# Editing an antibody against a bacterial PhnB-like protein

The target is a bacterial PhnB-like domain-containing protein: MLIPAIRFQGNCENAIKFYQEALDAQIKSIVYASEAPIDSGLDPEMPDDFVMDSEIIIDGQRIMMTDGRLNRPANDFFSFCLVKESADEVTTIFNSLSIDGKVIDPLAPVFWSSLYGMVEDKYGITWMIMTSH

The starting antibody Fv, numbered sequentially along each chain: VH: EVQLQESGPSLVKPSQTLSLTCSVTGDLISRNRWSWIRKFPGNKLEYMGYIKSKGKTFYHPSLKSRISITRDTSKNQYYLQLNSVTTEDTATYYCASGRFGVWGAGTTVTVSS VL: DIVLTQSPATLSVTPGDSVSLSCRASQSIWSNLHWYQQKSHESPRLLIKYASMRASGIPSRFSGSGSGTDFTLSINSVETEDFGMYFCQQKKEKPRTFGGGTKLEIK

Structure prediction before any mutation:
Amino acid sequence: MLIPAIRFQGNCENAIKFYQEALDAQIKSIVYASEAPIDSGLDPEMPDDFVMDSEIIIDGQRIMMTDGRLNRPANDFFSFCLVKESADEVTTIFNSLSIDGKVIDPLAPVFWSSLYGMVEDKYGITWMIMTSH
Amino acid sequence: EVQLQESGPSLVKPSQTLSLTCSVTGDLISRNRWSWIRKFPGNKLEYMGYIKSKGKTFYHPSLKSRISITRDTSKNQYYLQLNSVTTEDTATYYCASGRFGVWGAGTTVTVSS
Amino acid sequence: DIVLTQSPATLSVTPGDSVSLSCRASQSIWSNLHWYQQKSHESPRLLIKYASMRASGIPSRFSGSGSGTDFTLSINSVETEDFGMYFCQQKKEKPRTFGGGTKLEIK
């Protein structure tokens, strides 16, 4: 099984909450740094909301989300694609993901979909949202 | 391994300030978030508020005008202050660690004249 | 505030019985529902987090299910040490709130 894994820079918990509201994401499991034993060798200055590990379900897809160190910025050749049957659902999701984000392609018909849009959300994740038709 | 112990007066007069201390062993106050929860007669639980590892606080809206949660990282303790108490504040007060953490044994505070 | 309604208020059982305790939220809390046990003269103990994730050290006879507004704590083959109060809690929105509790008692 292939599982997408996303690393955030200390704001993973806020991102999970955002996806719960925007995408109905479900928390299957989550482990915070504060749950580690005092003698585990963790940095004592690590925030209590630092996410050591989580498994999130979006539209039936398992996704791992953690806080961590990134040595390279994300680039735009990766995106998630959400395909929905209704234009209303596509519009609702697109608008929710666009909050404090960057619209790359505004919602419009294209030759392969009756409604398509592309957005980088406020956490830097790129989403394509489109109708199945 | 994490242990919390509440301490403070068991009796407080109406209109006075209730002050409680939570002493923590097995963890550092600076590493975690720390809560106060109370249980009224009749087993109703109320989440009063918490202090985050960096010192930011969140309070139940009904208590916001009279509650204060503070900490002393050098003593590894955190505190509850509840001003202007009434008999409605009679409860067992618990400190608790983390988001889903260990609870202290609780301390019963009676507010009466 | 999100209101959590627990039912029944009291559940009388014989050890070895299997039981289900209900918690219903006044609005969707997704899976942000957590279960605690409090035995007589003890502090509360976390049983289940995020509706179905068993806390460390909790026996497999405890399980949780549900999402949205309707949640269930199940105890398969109740043991004598299981009698006490059971509370649900939501952490989806502030203020964080508890249910009124279910007392599990010996028949």
């Amino acid at each position: 099984m292939l599982i997408p894994a996303i690393r955030f820079q200390g704001n993973c918990e806020n991102a999970i909450k955002f996806y719960q509201e925007a995408l109905d994401a479900q928390i299957k499991s989550i482990v915070y740094a504060s749950e580690a034993p005092i003698d585990s060798g963790l940095d004592p200055e690590m925030p209590d909301d630092f996410v050591m590990d989580s498994e999130i379900i979006i539209d039936g897809q398992r996704i791992m989300m953690t806080d961590g160190r990134l040595n390279r910025p994300a680039n735009d050749f990766f995106s998630f694609c959400l395909v929905k049957e209704s234009a209303d659902e596509v519009t609702t999701i697109f608008n929710s993901l666009s909050i404090d984000g960057k619209v790359i392609d505004p919602l419009a018909p294209v030759f392969w979909s009756s409604l398509y849009g592309m957005v980088e959300d406020k956490y830097g994740i790129t989403w394509m949202i489109m109708t199945s038709h | 391994e994490v242990q919390l112990q509440e301490s403070g007066p068991s009796l407080v007069k109406p209109s006075q300030t209730l002050s409680l201390t939570c002493s923590v062993t097995g963890d550092l106050i600076s590493r975690n978030r720390w809560s106060w929860i109370r249980k009224f007669p009749g087993n109703k639980l109320e989440y009063m508020g918490y202090i985050k590892s960096k010192g930011k606080t969140f309070y139940h809206p009904s208590l916001k005008s009279r509650i204060s949660i503070t900490r002393d990282t050098s003593k590894n303790q955190y505190y509850l202050q509840l001003n202007s108490v009434t008999t409605e504040d009679t409860a067992t007060y618990y400190c608790a660690s983390g988001r889903f953490g260990v609870w202290g044994a609780g301390t019963t505070v009676t507010v009466s004249s | 505030d999100i209101v959590l309604t627990q039912s029944p208020a009291t559940l009388s059982v014989t050890p070895g019985d299997s039981v289900s305790l209900s918690c219903r939220a006044s609005q969707s809390i997704w899976s942000n529902l957590h279960w605690y046990q409090q035995k007589s003269h003890e502090s509360p103990r976390l049983l289940i987090k995020y509706a179905s994730m068993r806390a460390s050290g909790i026996p497999s006879r405890f399980s949780g299910s549900g999402s949205g507004t309707d949640f269930t704590l199940s105890i398969n083959s109740v043991e004598t040490e299981d009698f006490g109060m059971y509370f649900c809690q939501q952490k989806k929105e502030k203020p964080r709130t508890f249910g009124g509790g279910t007392k599990l008692e010996i028949k």

All structures and outcomes here are computed predictions, and real binding may differ.

## Candidate 1

What follows from changing heavy-chain Lys52 to Phe and light-chain Trp30 to Tyr?

The pair is predicted to impair binding. In the starting design, Lys52 in CDR-H2 forms a salt bridge with target Asp49, and Trp30 in CDR-L1 rests against the target's helical Gln20 and Glu21. Phe removes the charge and Tyr offers a smaller ring, but without a reliable pose neither can be singled out.

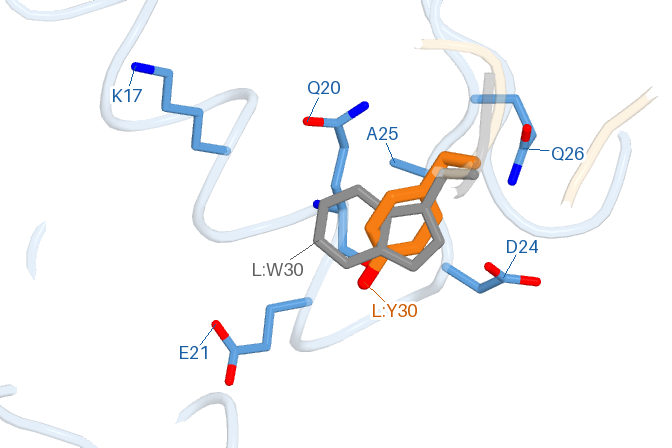
Light-chain Trp30 to Tyr, overlaid on the earlier pose near target Gln20 and Glu21, with the old side chain gray, the new one orange and target residues blue. Dashes in these pictures mark polar contacts in a single prediction; the text follows the consensus of the predictions, so the two can differ.

## Candidate 2

How does heavy-chain Arg31 to Lys fare alongside light-chain Trp30 to Tyr?

The modelled interaction gets weaker. Arg31 in CDR-H1 hydrogen-bonds to the backbone of target Ala36 and lies against Ile38. Lys keeps the charge but lacks the flat guanidinium group, which may suit this loop better. The new pose is uncertain, and Tyr30 could also be responsible.

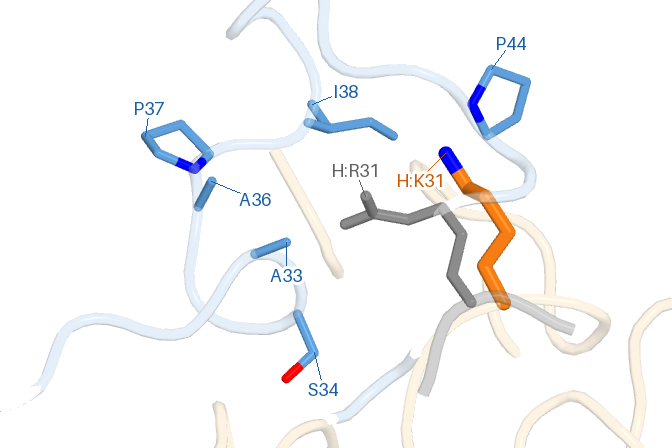
Heavy-chain Arg31 to Lys, near target Ala36 and Ile38.

## Candidate 3

What about heavy-chain Lys52 to Thr with light-chain Trp30 to Arg?

This candidate is less likely to bind, by the model. Thr is short and neutral, so it cannot reproduce the salt bridge to target Asp49. Arg30 might seem a good partner for target Glu21, but no dependable pose emerges to support that pairing. The starting design remains the running best.

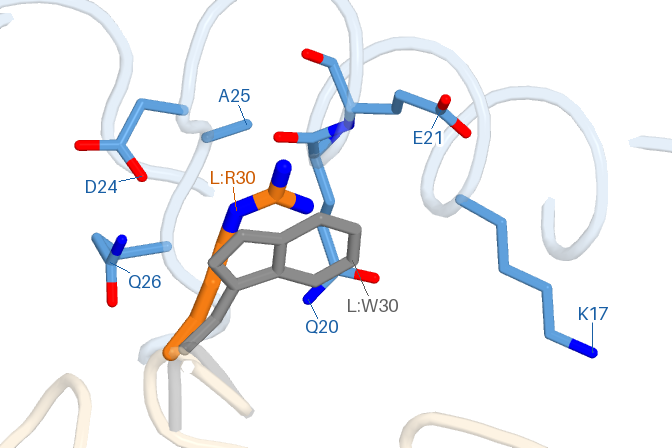
Light-chain Trp30 to Arg, overlaid on the earlier pose beside target Gln20 and Glu21.

## Candidate 4

What happens with heavy-chain Arg31 to Leu, light-chain Ser31 to Thr and light-chain Asn32 to Ser?

Predicted binding weakens, and the model cannot place the antibody with confidence. In the running best, light-chain Ser31 hydrogen-bonds to target Gln26, while Asn32 only grazes Gln20 and Ile27. Leu could still lie against target Ile38, but its side chain cannot donate Arg31's hydrogen bond, a plausible cost.

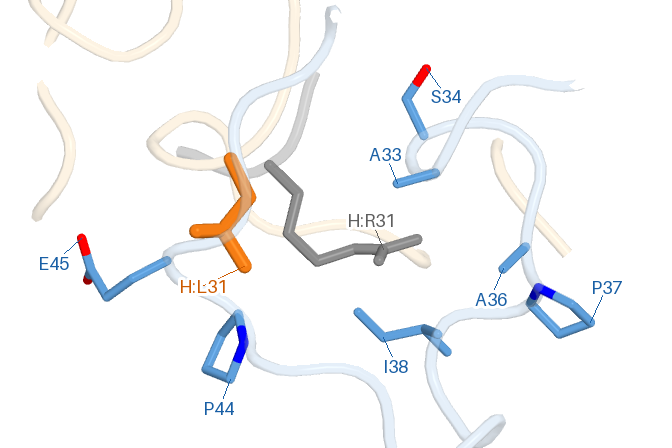
Heavy-chain Arg31 to Leu, overlaid on the earlier pose near target Ala36 and Ile38.

## Candidate 5

How does the model respond to light-chain Ser31 to Thr and light-chain Ala55 to Met?

These edits are predicted to improve binding. Thr31 trades Ser's hydrogen bond to target Gln26 for packing against that residue and a hydrogen bond to the backbone of Ile27. A hydroxyl with an adjacent methyl may suit this strand well. Met55 in CDR-L2 just reaches target Glu35, where Ala made no steady contact.

Elsewhere, heavy-chain Arg99 gains hydrogen bonds to target Tyr32 and the Asp48 backbone, and light-chain Lys49 to the Ile30 backbone. Heavy-chain Lys52 loses its salt bridge, so that contact appears dispensable. Thr31 also featured in candidate 4, so it is no guarantee of a gain. Both edits enter the running best.

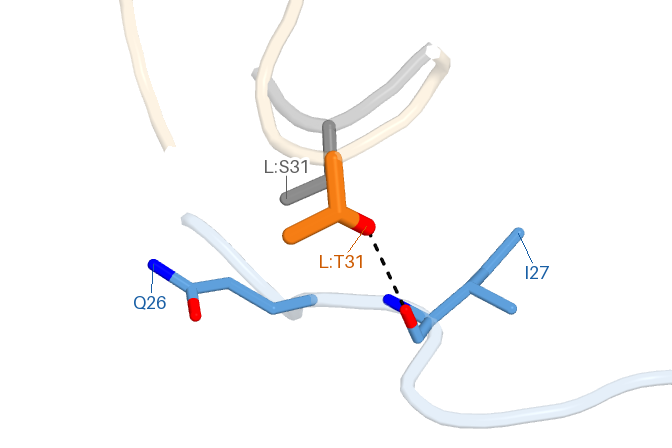
Light-chain Ser31 to Thr, beside target Gln26 and Ile27.

## Candidate 6

What is the effect of heavy-chain Arg99 to Leu, light-chain Thr31 to Tyr and light-chain Ser52 to Arg?

The modelled interaction gets much weaker, with no trustworthy pose. Arg99 in CDR-H3 pairs with target Glu13, lies against Tyr32, and hydrogen-bonds to Tyr32 and the Asp48 backbone. Leu can supply none of that polar chemistry. Tyr31 may also crowd the target strand, and Arg52 brings a positive charge near target Lys28, which Ser only brushes.

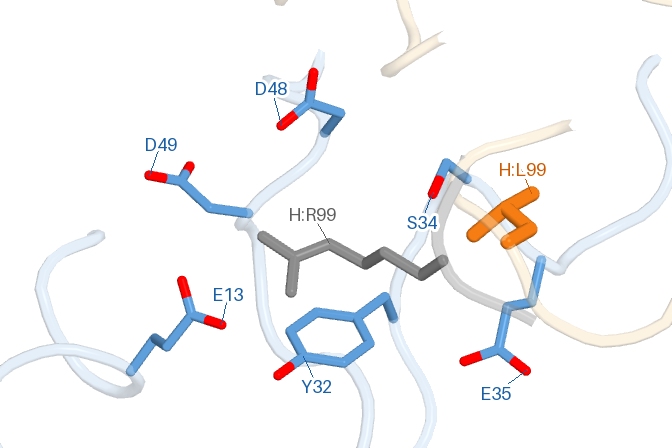
Heavy-chain Arg99 to Leu, overlaid on the earlier pose among target Glu13, Tyr32 and Asp48.

## Candidate 7

Where do heavy-chain Leu28 to Ser and light-chain Lys94 to Asn lead?

By the model, the antibody becomes less likely to bind. Leu28 in CDR-H1 makes a hydrophobic contact with target Ile38, which the small, polar Ser hardly reaches. Heavy-chain Arg33 and Ser53 also lose their packing against target Asp48, and Ser53 loses a backbone hydrogen bond there. Position 94 in CDR-L3 has no steady target contact with either residue, making the loss of Leu the likelier cause.

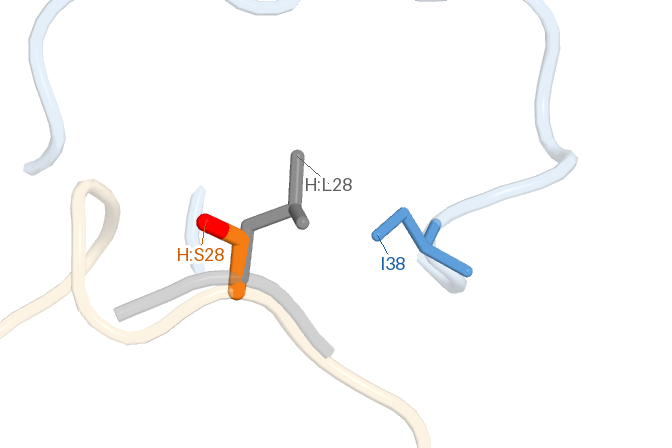
Heavy-chain Leu28 to Ser, next to target Ile38.

## Candidate 8

How do heavy-chain Asn32 to Tyr and heavy-chain Lys52 to Ser turn out?

Together they are predicted to impair binding severely. Asn32 in CDR-H1 sits against target Ser34, while Lys52 now only skims Asp48. With so little contact at position 52, a bulky ring crowding Ser34 seems the likelier problem, though the pose is too uncertain to confirm it.

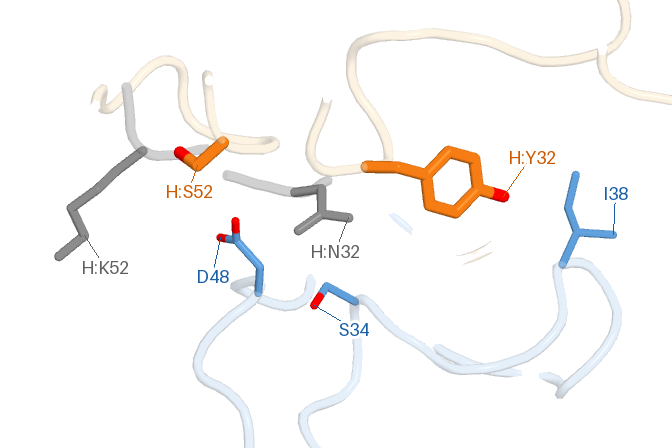
Heavy-chain Asn32 to Tyr and Lys52 to Ser, with target Ser34, Ile38 and Asp48.

## Candidate 9

What comes of heavy-chain Ser53 to Asp, heavy-chain Arg99 to Tyr and light-chain Tyr50 to Thr?

The candidate is far less likely to bind, by the model, and finds no settled pose. Ser53 in CDR-H2 hydrogen-bonds to target Asp48, so Asp would set like charges together. Tyr99 cannot form Arg's salt bridge to target Glu13. In CDR-L2, Thr50 gives up the ring that covers target Ile27 and Ile30. Any of these could contribute.

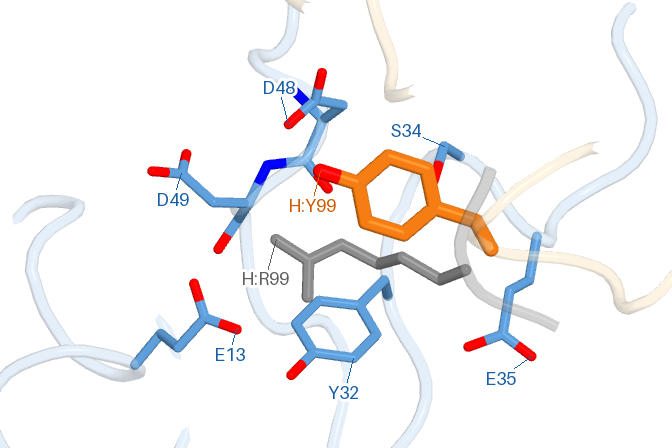
Heavy-chain Arg99 to Tyr, overlaid on the earlier pose among target Glu13, Tyr32 and Asp48.

## Candidate 10

What does the model make of heavy-chain Arg31 to Lys with light-chain Thr31 to Ser?

Predicted binding falls sharply, and the antibody's placement becomes unreliable. Ser restores the starting residue, removing the methyl that probably helps Thr fit target Gln26 and Ile27. Lys again replaces the Arg that engages target Ala36 and Ile38, suggesting that charge alone may not suffice there. The two effects cannot be separated.

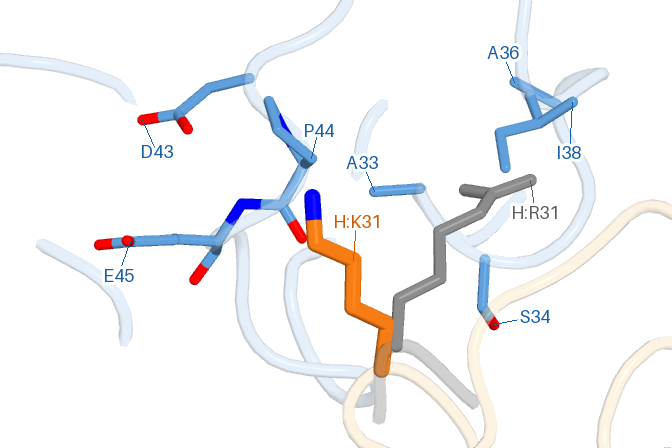
Heavy-chain Arg31 to Lys, overlaid on the earlier pose near target Ala36 and Ile38.

## Candidate 11

What results from heavy-chain Phe100 to His and light-chain Lys49 to Trp?

A much weaker interaction is predicted. Lys49, a framework residue, forms a salt bridge with target Glu35 and a hydrogen bond to the Ile30 backbone, whereas Phe100 in CDR-H3 has only a glancing contact with Glu35. Replacing the flexible, charged Lys with a bulky neutral ring is the likelier cause, although no clear pose shows this.

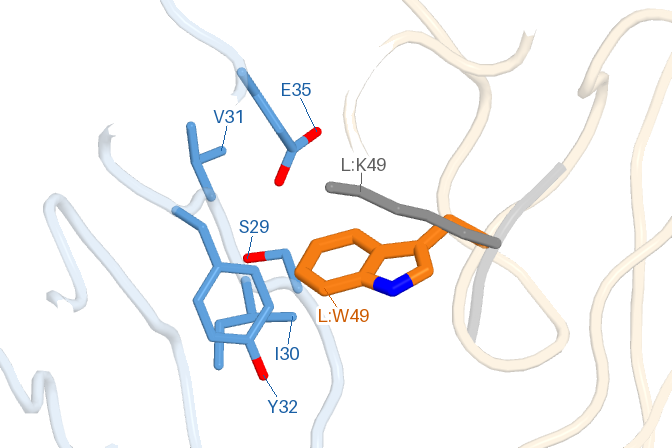
Light-chain Lys49 to Trp, overlaid on the earlier pose beside target Ile30 and Glu35.

## Candidate 12

How does the design respond to heavy-chain Phe100 to Gly and heavy-chain Gly101 to Thr?

Predicted binding stays about the same. Gly100 gives up the faint contact with target Glu35, position 101 makes no steady contact before or after, and heavy-chain Arg99 loses its hydrogen bond to target Tyr32. The Phe ring appears to add little. Candidate 5 remains the running best.

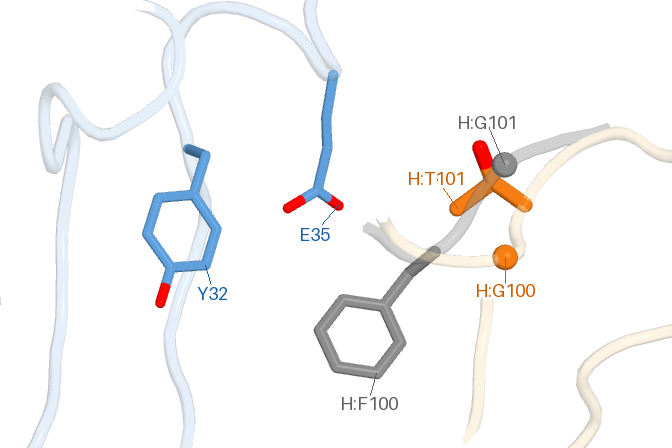
Heavy-chain Phe100 to Gly and Gly101 to Thr, near target Tyr32 and Glu35.

## Candidate 13

What follows from heavy-chain Phe100 to Gly, light-chain Trp30 to Ser and light-chain Lys91 to Asp?

The modelled interaction gets much stronger. Ser30 exchanges Trp's packing on target Gln20 and Glu21 for a hydrogen bond to the Ala25 backbone. Light-chain Asn32 now hydrogen-bonds to target Gln20, and light-chain Lys92 packs against it. A small side chain may let these loops settle closer to the helix, which the larger Tyr and Arg might not allow.

Heavy-chain Arg99 swaps its hydrogen bond to target Tyr32 for one to Ser34, and light-chain Lys49 loses its bond to the Ile30 backbone. Neither Gly100 nor Asp91 steadily touches the target, but indirect effects are possible, so the credit belongs to the set. All three edits join the running best.

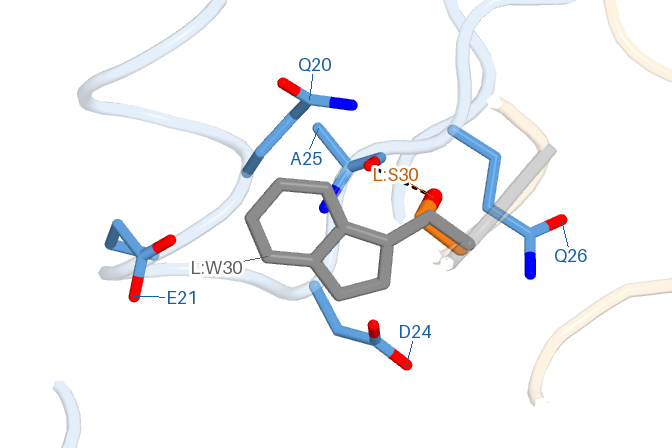
Light-chain Trp30 to Ser, beside target Gln20, Glu21 and Ala25.

## Candidate 14

What about heavy-chain Asn32 to Gln, heavy-chain Arg33 to Tyr and light-chain Thr31 to His?

These edits are predicted to impair binding greatly, leaving no convincing pose. Asn32 hydrogen-bonds to target Ser34, and the longer Gln may overshoot. Tyr33 forfeits Arg's salt bridge with target Asp48. His31 puts a ring where the compact Thr fits against target Gln26 and Ile27. Their individual costs are unknown.

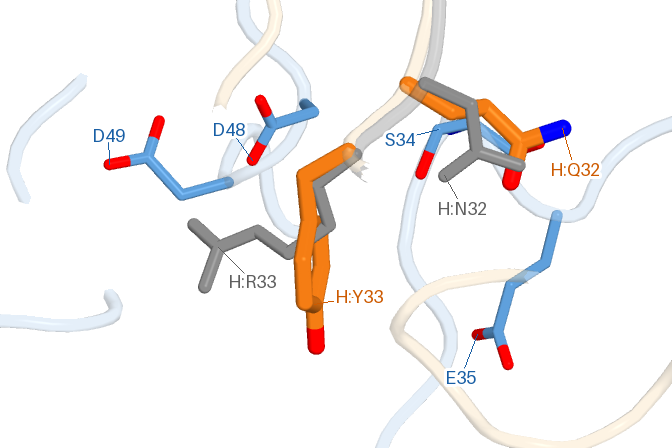
Heavy-chain Arg33 to Tyr and Asn32 to Gln, overlaid on the earlier pose near target Ser34 and Asp48.

## Candidate 15

How do heavy-chain Leu28 to Met, heavy-chain Arg31 to Val and light-chain Ser52 to Trp fare?

By the model, binding becomes far less likely, and the pose is unresolved. Arg31 in the running best hydrogen-bonds to the backbones of target Ala33 and Ala36, which Val's side chain cannot do. Met28 keeps a hydrophobic group for target Ile38 but changes its shape, and Trp52 adds bulk near target Lys28. Losing Arg is a plausible cause, though it is never tested alone.

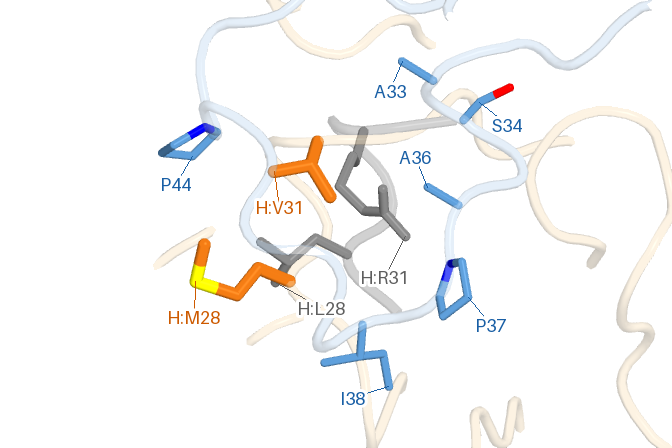
Heavy-chain Arg31 to Val and Leu28 to Met, near target Ala33, Ala36 and Ile38.

## The overall best and what the target favors

Candidate 13 is the overall best, predicted to bind far better than the start, with a moderately confident interface. It carries heavy-chain Phe100 to Gly, and light-chain Trp30 to Ser, Ser31 to Thr, Ala55 to Met and Lys91 to Asp.

Its sequence is: VH: EVQLQESGPSLVKPSQTLSLTCSVTGDLISRNRWSWIRKFPGNKLEYMGYIKSKGKTFYHPSLKSRISITRDTSKNQYYLQLNSVTTEDTATYYCASGRGGVWGAGTTVTVSS VL: DIVLTQSPATLSVTPGDSVSLSCRASQSISTNLHWYQQKSHESPRLLIKYASMRMSGIPSRFSGSGSGTDFTLSINSVETEDFGMYFCQQDKEKPRTFGGGTKLEIK

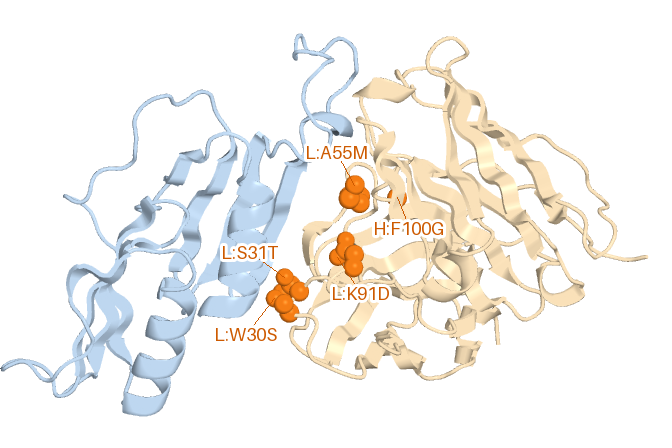
The final complex, with the target pale blue, the binder pale orange and side chains that differ from the start as orange spheres.

The predictions favor positive side chains facing the target's acidic residues: heavy-chain Arg99 at Glu13 and Asp48, heavy-chain Arg33 at Asp48, light-chain Lys49 at Glu35 and light-chain Lys92 at Glu21. Target Ile38 suits heavy-chain Leu28 and Arg31, the latter also bonding to nearby backbone, while Ile27 and Ile30 suit the ring of light-chain Tyr50.

Elsewhere the model prefers compact hydrogen-bonding residues: light-chain Ser30, Thr31 and Asn32 along target Gln20 and Ala25 to Ile27, heavy-chain Asn32 at Ser34, and heavy-chain Ser53 at Asp48.

Since the edits come in groups, these preferences are inferences. They argue against replacing the contacting arginines or light-chain Lys49, shrinking heavy-chain Leu28, putting rings in those compact sites, or placing an acid beside target Asp48.